# Reading a nanobody interface, mutation by mutation

The target is a lipid/polyisoprenoid-binding YceI-like domain-containing protein from Chryseobacterium, possibly just one domain of it. The site spans several β-strands and neighbouring loops, which mix aromatic, polar and charged side chains.

Target sequence: MKIDKIKDSLAEKISNDYGTWHTVLNNTQSKNYVCNHWKVEINPRDIEIDIPNGTFSANDGFFSSNVKLGSSSDEKDIFYNKAFTAKGKFEFETKFDNASSLKIGEIDIEIEIDIF

Starting nanobody: QVQLVESGGGLVQAGGSLRLSCAASGRTFSRSVLGWFRQAPGKERDIVAAILRLGGVTYYADSVKGRFTISRDNAKNTVYLQMNSLKPEDTAVYYCNAQPAGGFFTPEDGSWGQGTQVTVSS

All structures and binding outcomes here are computational estimates, and none has been measured. Numbering runs sequentially along each chain, without an antibody scheme. Each variant is compared with the parent sequence, the best design so far. Mutated residues always belong to the nanobody, and the partners they contact belong to the target.

## CDR2 and the strands beneath it

Tyr59 packs against the target's Asn66 and Phe79. What happens when p.Tyr59Phe removes its hydroxyl?

Result: The mutation is predicted to be tolerated, with no real gain, so the parent stays. Phenylalanine keeps both contacts, suggesting that the ring matters more than the hydroxyl.

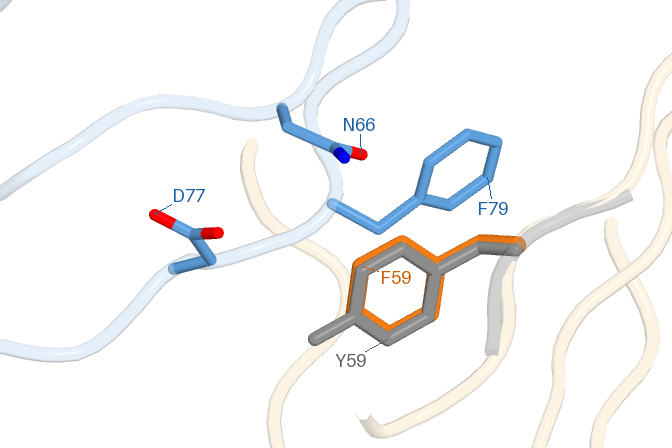
Close-up of p.Tyr59Phe with target Asn66, Asp77 and Phe79, showing the old side chain in gray, the new in orange and the target's residues in blue. Throughout, dashed lines are the polar contacts of just the one model drawn; the description keeps to bonds found in a majority of the models.

Ala50 rests on Phe79, and the backbone of Gly55 hydrogen-bonds to Glu41. How do the larger side chains of p.Ala50Ile and p.Gly55Arg fare together?

Result: This variant is a far poorer predicted binder and is dropped. It cannot be placed reliably on the target. Crowding or a strained CDR2 turn could be responsible, but neither mutation can be singled out.

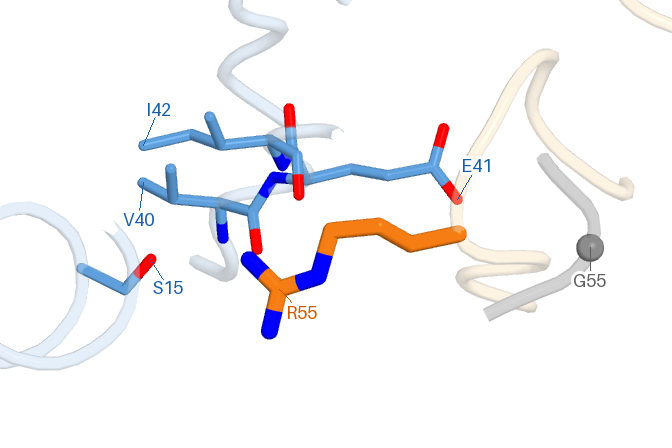
The p.Gly55Arg mutation, overlaid on the parent's pose, with target Ser15, Val40, Glu41 and Ile42.

Gly56 also hydrogen-bonds to Glu41 through its backbone. What does p.Gly56Ser do?

Result: It is predicted to strengthen binding, and the variant becomes the parent sequence. Serine keeps the backbone bond and adds one from its side chain, while the nanobody's Val57 gains a backbone bond to Glu41. A small hydroxyl probably helps the loop cradle this acidic residue.

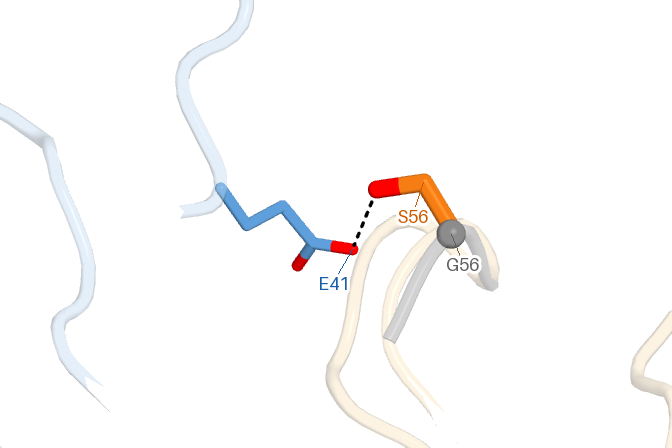
Position 56 in p.Gly56Ser, beside target Glu41.

Leu54 lies against Glu41 and Asn43, with a backbone bond to Glu41. How does another serine perform here, in p.Leu54Ser?

Result: The calculation strongly disfavors it, and the parent is kept. No dependable bound arrangement emerges. Serine could still offer the backbone bond, so the loss of leucine's nonpolar bulk is the likelier cause.

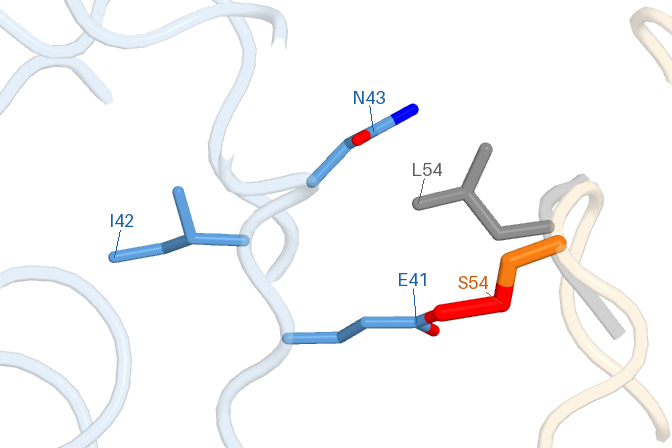
The p.Leu54Ser mutation near target Glu41, Ile42 and Asn43.

Leu52 touches Glu41, Phe79 and Asn81. Arg53 packs against Phe62 and holds Asp60 by a salt bridge and a hydrogen bond to its backbone. What follows from combining p.Leu52Gly and p.Arg53Pro?

Result: Predicted binding hardly changes, and the parent stays. Gly52 only grazes Glu41 and Phe79, and Pro53 retains just Phe62. Other nanobody residues may compensate: Arg31 takes over the Asp60 salt bridge, Val33 meets Asn81, and Leu54 reaches Ile42.

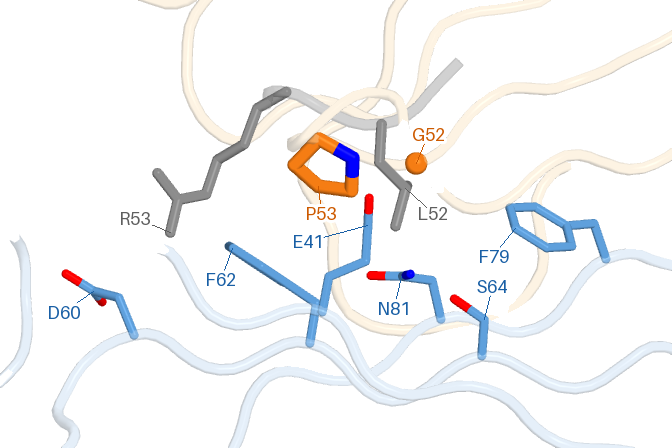
The p.Leu52Gly and p.Arg53Pro mutations among target Glu41, Asp60, Phe62, Ser64, Phe79 and Asn81.

## CDR2 and CDR3 around target Phe79 and Glu41

Phe105 in CDR3 packs against Phe79, and their backbones share a hydrogen bond. Does p.Phe105Ile make a difference?

Result: The calculation is essentially indifferent, leaving the parent in place. Isoleucine preserves both interactions, though the nanobody's Arg53 loses its bond to the Asp60 backbone. An aromatic ring seems optional at 105.

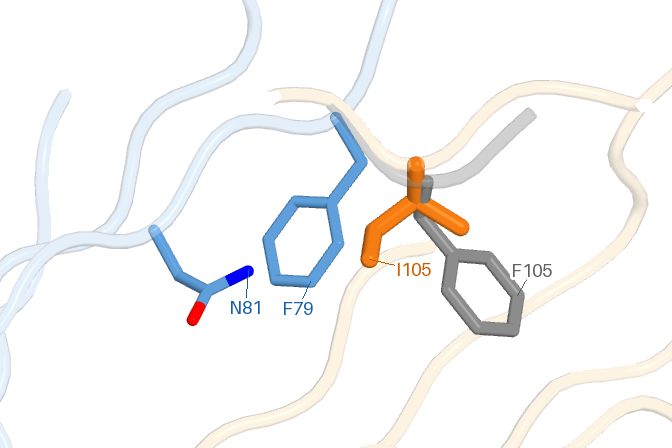
Close-up of p.Phe105Ile with target Phe79 and Asn81.

Val57 covers Lys39 and Glu41 and bonds to the latter through its backbone. What if p.Val57Thr accompanies p.Phe105Met, at the position facing Phe79?

Result: The pair is predicted to be severely damaging and is discarded. The modelled complex is too uncertain to read contacts from. Threonine puts a hydroxyl where valine offers a methyl group, which may spoil packing, but this variant cannot separate the two mutations.

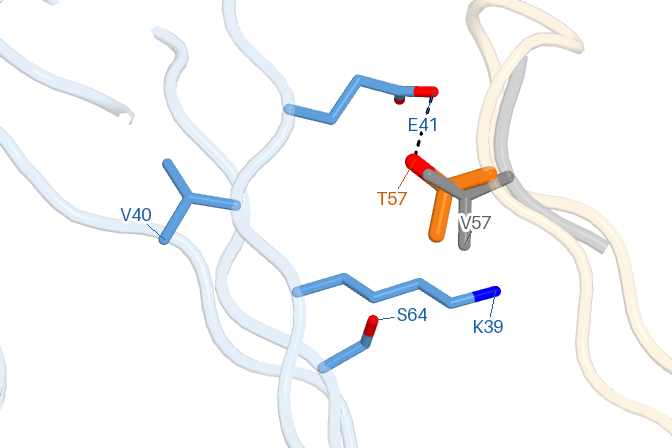
The p.Val57Thr mutation near target Lys39, Val40, Glu41 and Ser64.

Tyr59 still sits on Asn66 and Phe79. What comes of the larger ring in p.Tyr59Trp?

Result: The variant is a better predicted binder and takes over as parent. Tryptophan keeps both partners, extends to Trp38, Lys39, Ser64 and Ser65, and hydrogen-bonds to Ser64. Nanobody Thr58 and Arg53 gain backbone bonds to Lys39 and Glu41, respectively. Leu52 trades Asn81 for Ser64, and Arg53 loses its bond to the Asp60 backbone. The indole probably covers surface that neither tyrosine nor phenylalanine reaches.

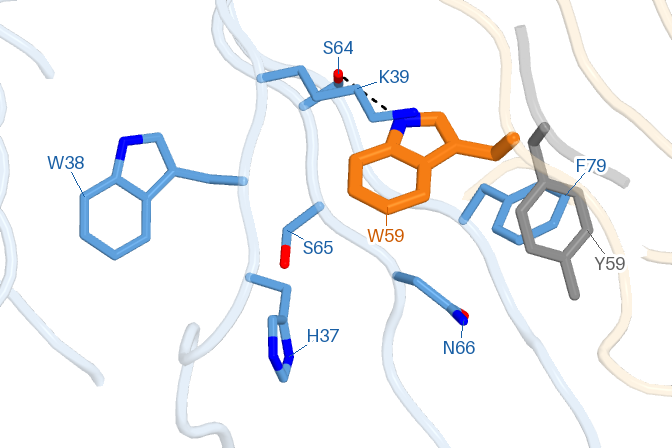
Position 59 in p.Tyr59Trp, with target His37, Trp38, Lys39, Ser64, Ser65, Asn66 and Phe79.

Ser56 bonds to Glu41 through both backbone and side chain. How does the amide of p.Ser56Asn compare?

Result: It is predicted to weaken binding, so serine stays. Asparagine keeps the backbone bond, but its side chain merely leans on Glu41. The nanobody's Gly55 also loses its Glu41 bond, although Leu52 regains Asn81. The longer side chain apparently fits this tight loop less well.

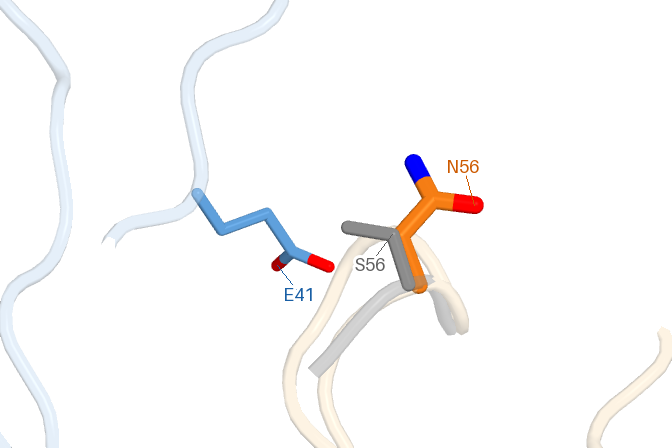
The p.Ser56Asn mutation beside target Glu41.

## CDR3 along the target's Phe79–Asn81 strand

Gly103 makes backbone hydrogen bonds with Asn81, while Phe104 nestles among Tyr33, Ile78, Tyr80 and Phe116. What is the effect of p.Gly103Ala with p.Phe104Ile?

Result: Binding is predicted to weaken sharply, and the variant is set aside. Ala103 keeps one bond to Asn81 but loses the backbone-to-backbone pairing, and Ile104 reaches only Tyr80. Both losses plausibly contribute, and they seem to outweigh the relief of a like-charge approach between nanobody Asp62 and target Asp77.

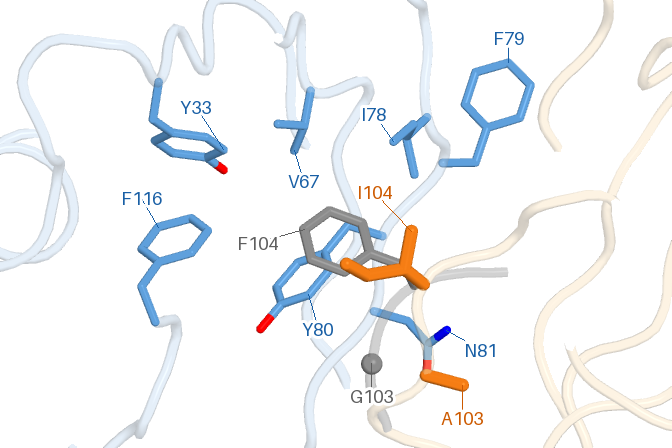
The p.Gly103Ala and p.Phe104Ile mutations with target Tyr33, Val67, Ile78, Phe79, Tyr80, Asn81 and Phe116.

What if only Gly103, with its bonds to Asn81, changes, through p.Gly103Pro?

Result: This is disfavored by the calculation, and glycine is retained. Proline touches Tyr80 but forms neither Asn81 bond, and the nanobody's Phe104 loses Phe116. Proline lacks a backbone NH, and since the alanine variant also loses the pairing, glycine's small size or flexibility may matter too.

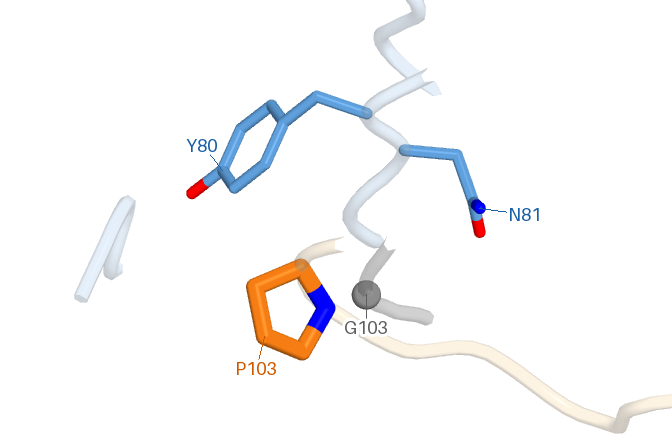
Close-up of p.Gly103Pro with target Tyr80 and Asn81.

Phe105 holds Phe79 by packing and a backbone bond, whereas Pro107 has no lasting partner. How do p.Phe105Met and p.Pro107Asp behave together?

Result: The combination is predicted to be advantageous and becomes the parent sequence. Met105 keeps the backbone bond without the packing, Asp107 has no consistent contact, and nanobody Gly103 loses one Asn81 bond. These contacts do not explain the gain, and neither mutation alone can claim it. Methionine's acceptance here does cast suspicion on p.Val57Thr in the earlier pair, although the surrounding sequence differs.

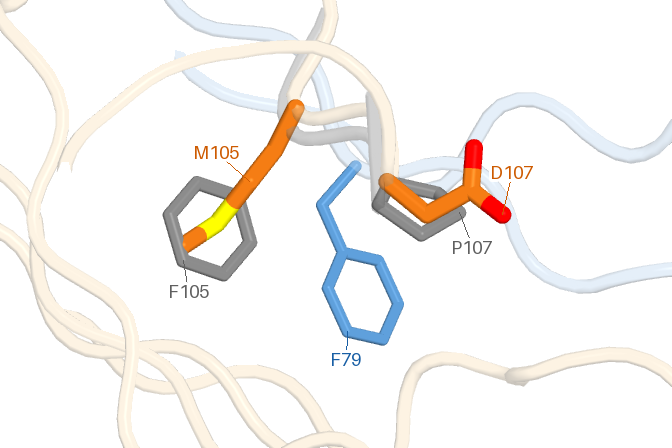
The p.Phe105Met and p.Pro107Asp mutations, with target Phe79.

## Target Phe62 and the outer part of CDR3

Ala50 contacts Phe79, and Ala101 contacts Phe62. What do two prolines, p.Ala50Pro and p.Ala101Pro, do there?

Result: Predicted binding stays about level, and the parent is unchanged. Both contacts survive, and nanobody Arg53 recovers its bond to the Asp60 backbone. Proline may be compact enough for both positions.

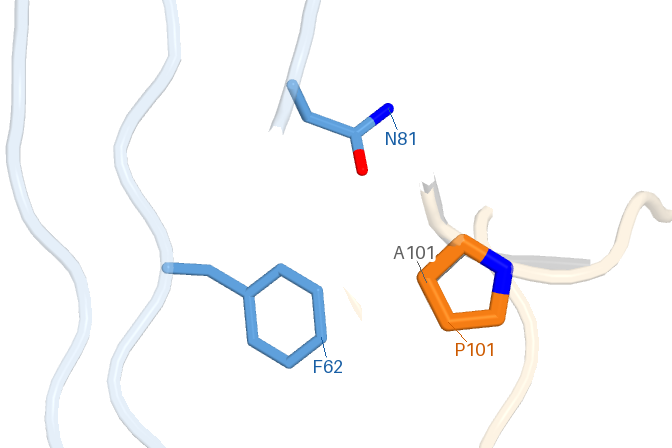
The p.Ala101Pro mutation of this pair, near target Phe62 and Asn81.

And how does p.Ala101Pro, at the Phe62 contact, fare alone?

Result: It is predicted to be neutral and is not adopted. The Phe62 packing persists and the Arg53 bond returns, so that bond seems to add little.

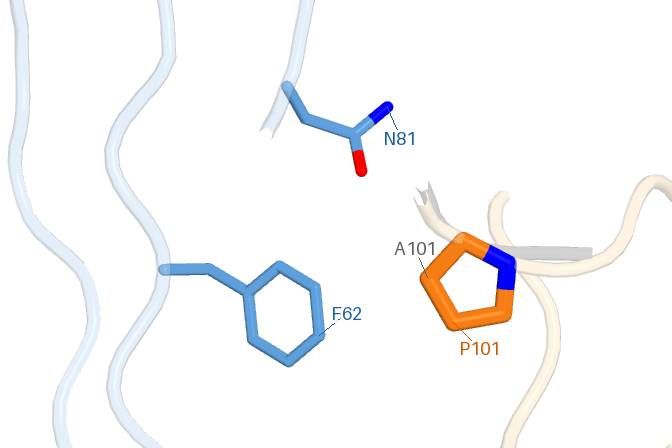
The single mutation p.Ala101Pro with target Phe62 and Asn81.

Asp109 has no stable contact with the target. Does removing its charge with p.Asp109Gly matter?

Result: The calculation shows no clear preference, so aspartate remains. Glycine finds no steady partner either, consistent with a position outside the interface.

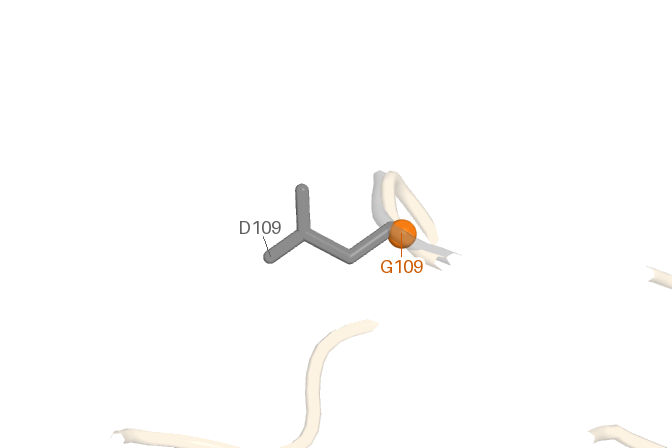
Close-up of p.Asp109Gly, with no target residue near enough to draw.

Glu108 likewise lacks a regular partner. What happens when p.Glu108Asp joins p.Ala101Pro, which alters the residue against Phe62?

Result: The pair is predicted to be tolerated without benefit, and the parent stands. Pro101 still meets Phe62, and the shorter acid at 108 probably changes little because it too stays clear of the target.

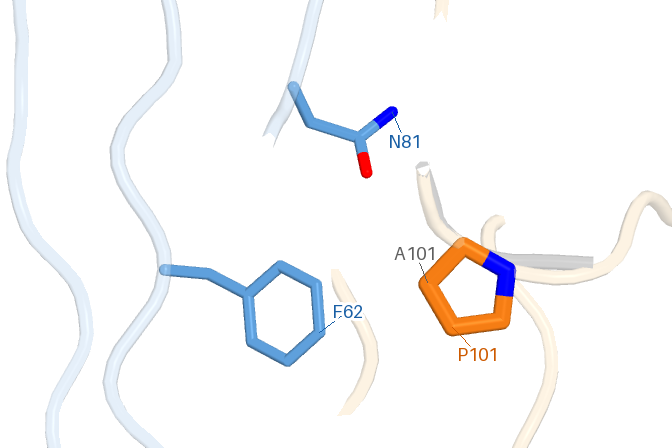
The p.Ala101Pro mutation of this variant, beside target Phe62 and Asn81.

## The whole interface

The best design carries p.Gly56Ser, p.Tyr59Trp, p.Phe105Met and p.Pro107Asp. It is a far better predicted binder than the starting nanobody, and its interface is modelled with confidence.

Final nanobody: QVQLVESGGGLVQAGGSLRLSCAASGRTFSRSVLGWFRQAPGKERDIVAAILRLGSVTWYADSVKGRFTISRDNAKNTVYLQMNSLKPEDTAVYYCNAQPAGGFMTDEDGSWGQGTQVTVSS

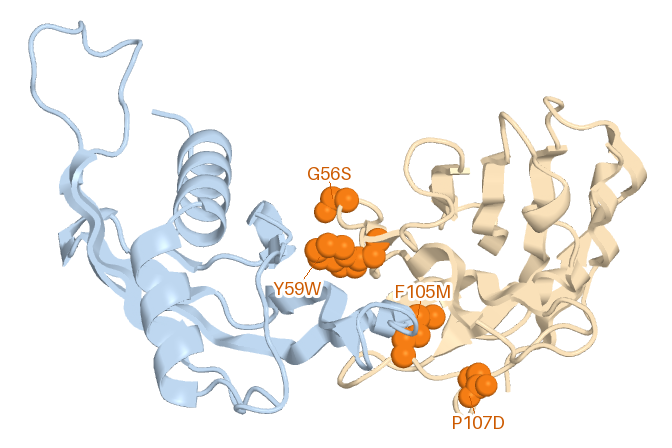
The final complex, with the target pale blue, the nanobody pale orange and the side chains that differ from the start as orange spheres.

The predictions favor a CDR2 that surrounds the target's Glu41 with backbone hydrogen bonds, with leucine at nanobody position 54 and a short hydroxyl at 56. Next to this, they favor tryptophan at 59, spreading from target His37–Lys39 to Ser64–Asn66 and Phe79. In CDR3, they favor glycine at 103 and backbone pairing with target Phe79 and Asn81, while Phe104 fills the hydrophobic patch of target Tyr33, Ile78, Tyr80 and Phe116.

Nanobody positions 52, 53, 101, 105, 108 and 109 look more forgiving, and Met105 is favored together with Asp107. The calculations argue against serine at 54, asparagine at 56 and proline at 103. They also disfavor three pairs whose members are never tested alone: Ile50 with Arg55, Ala103 with Ile104, and Thr57 with Met105, where keeping valine at 57 looks the safer choice.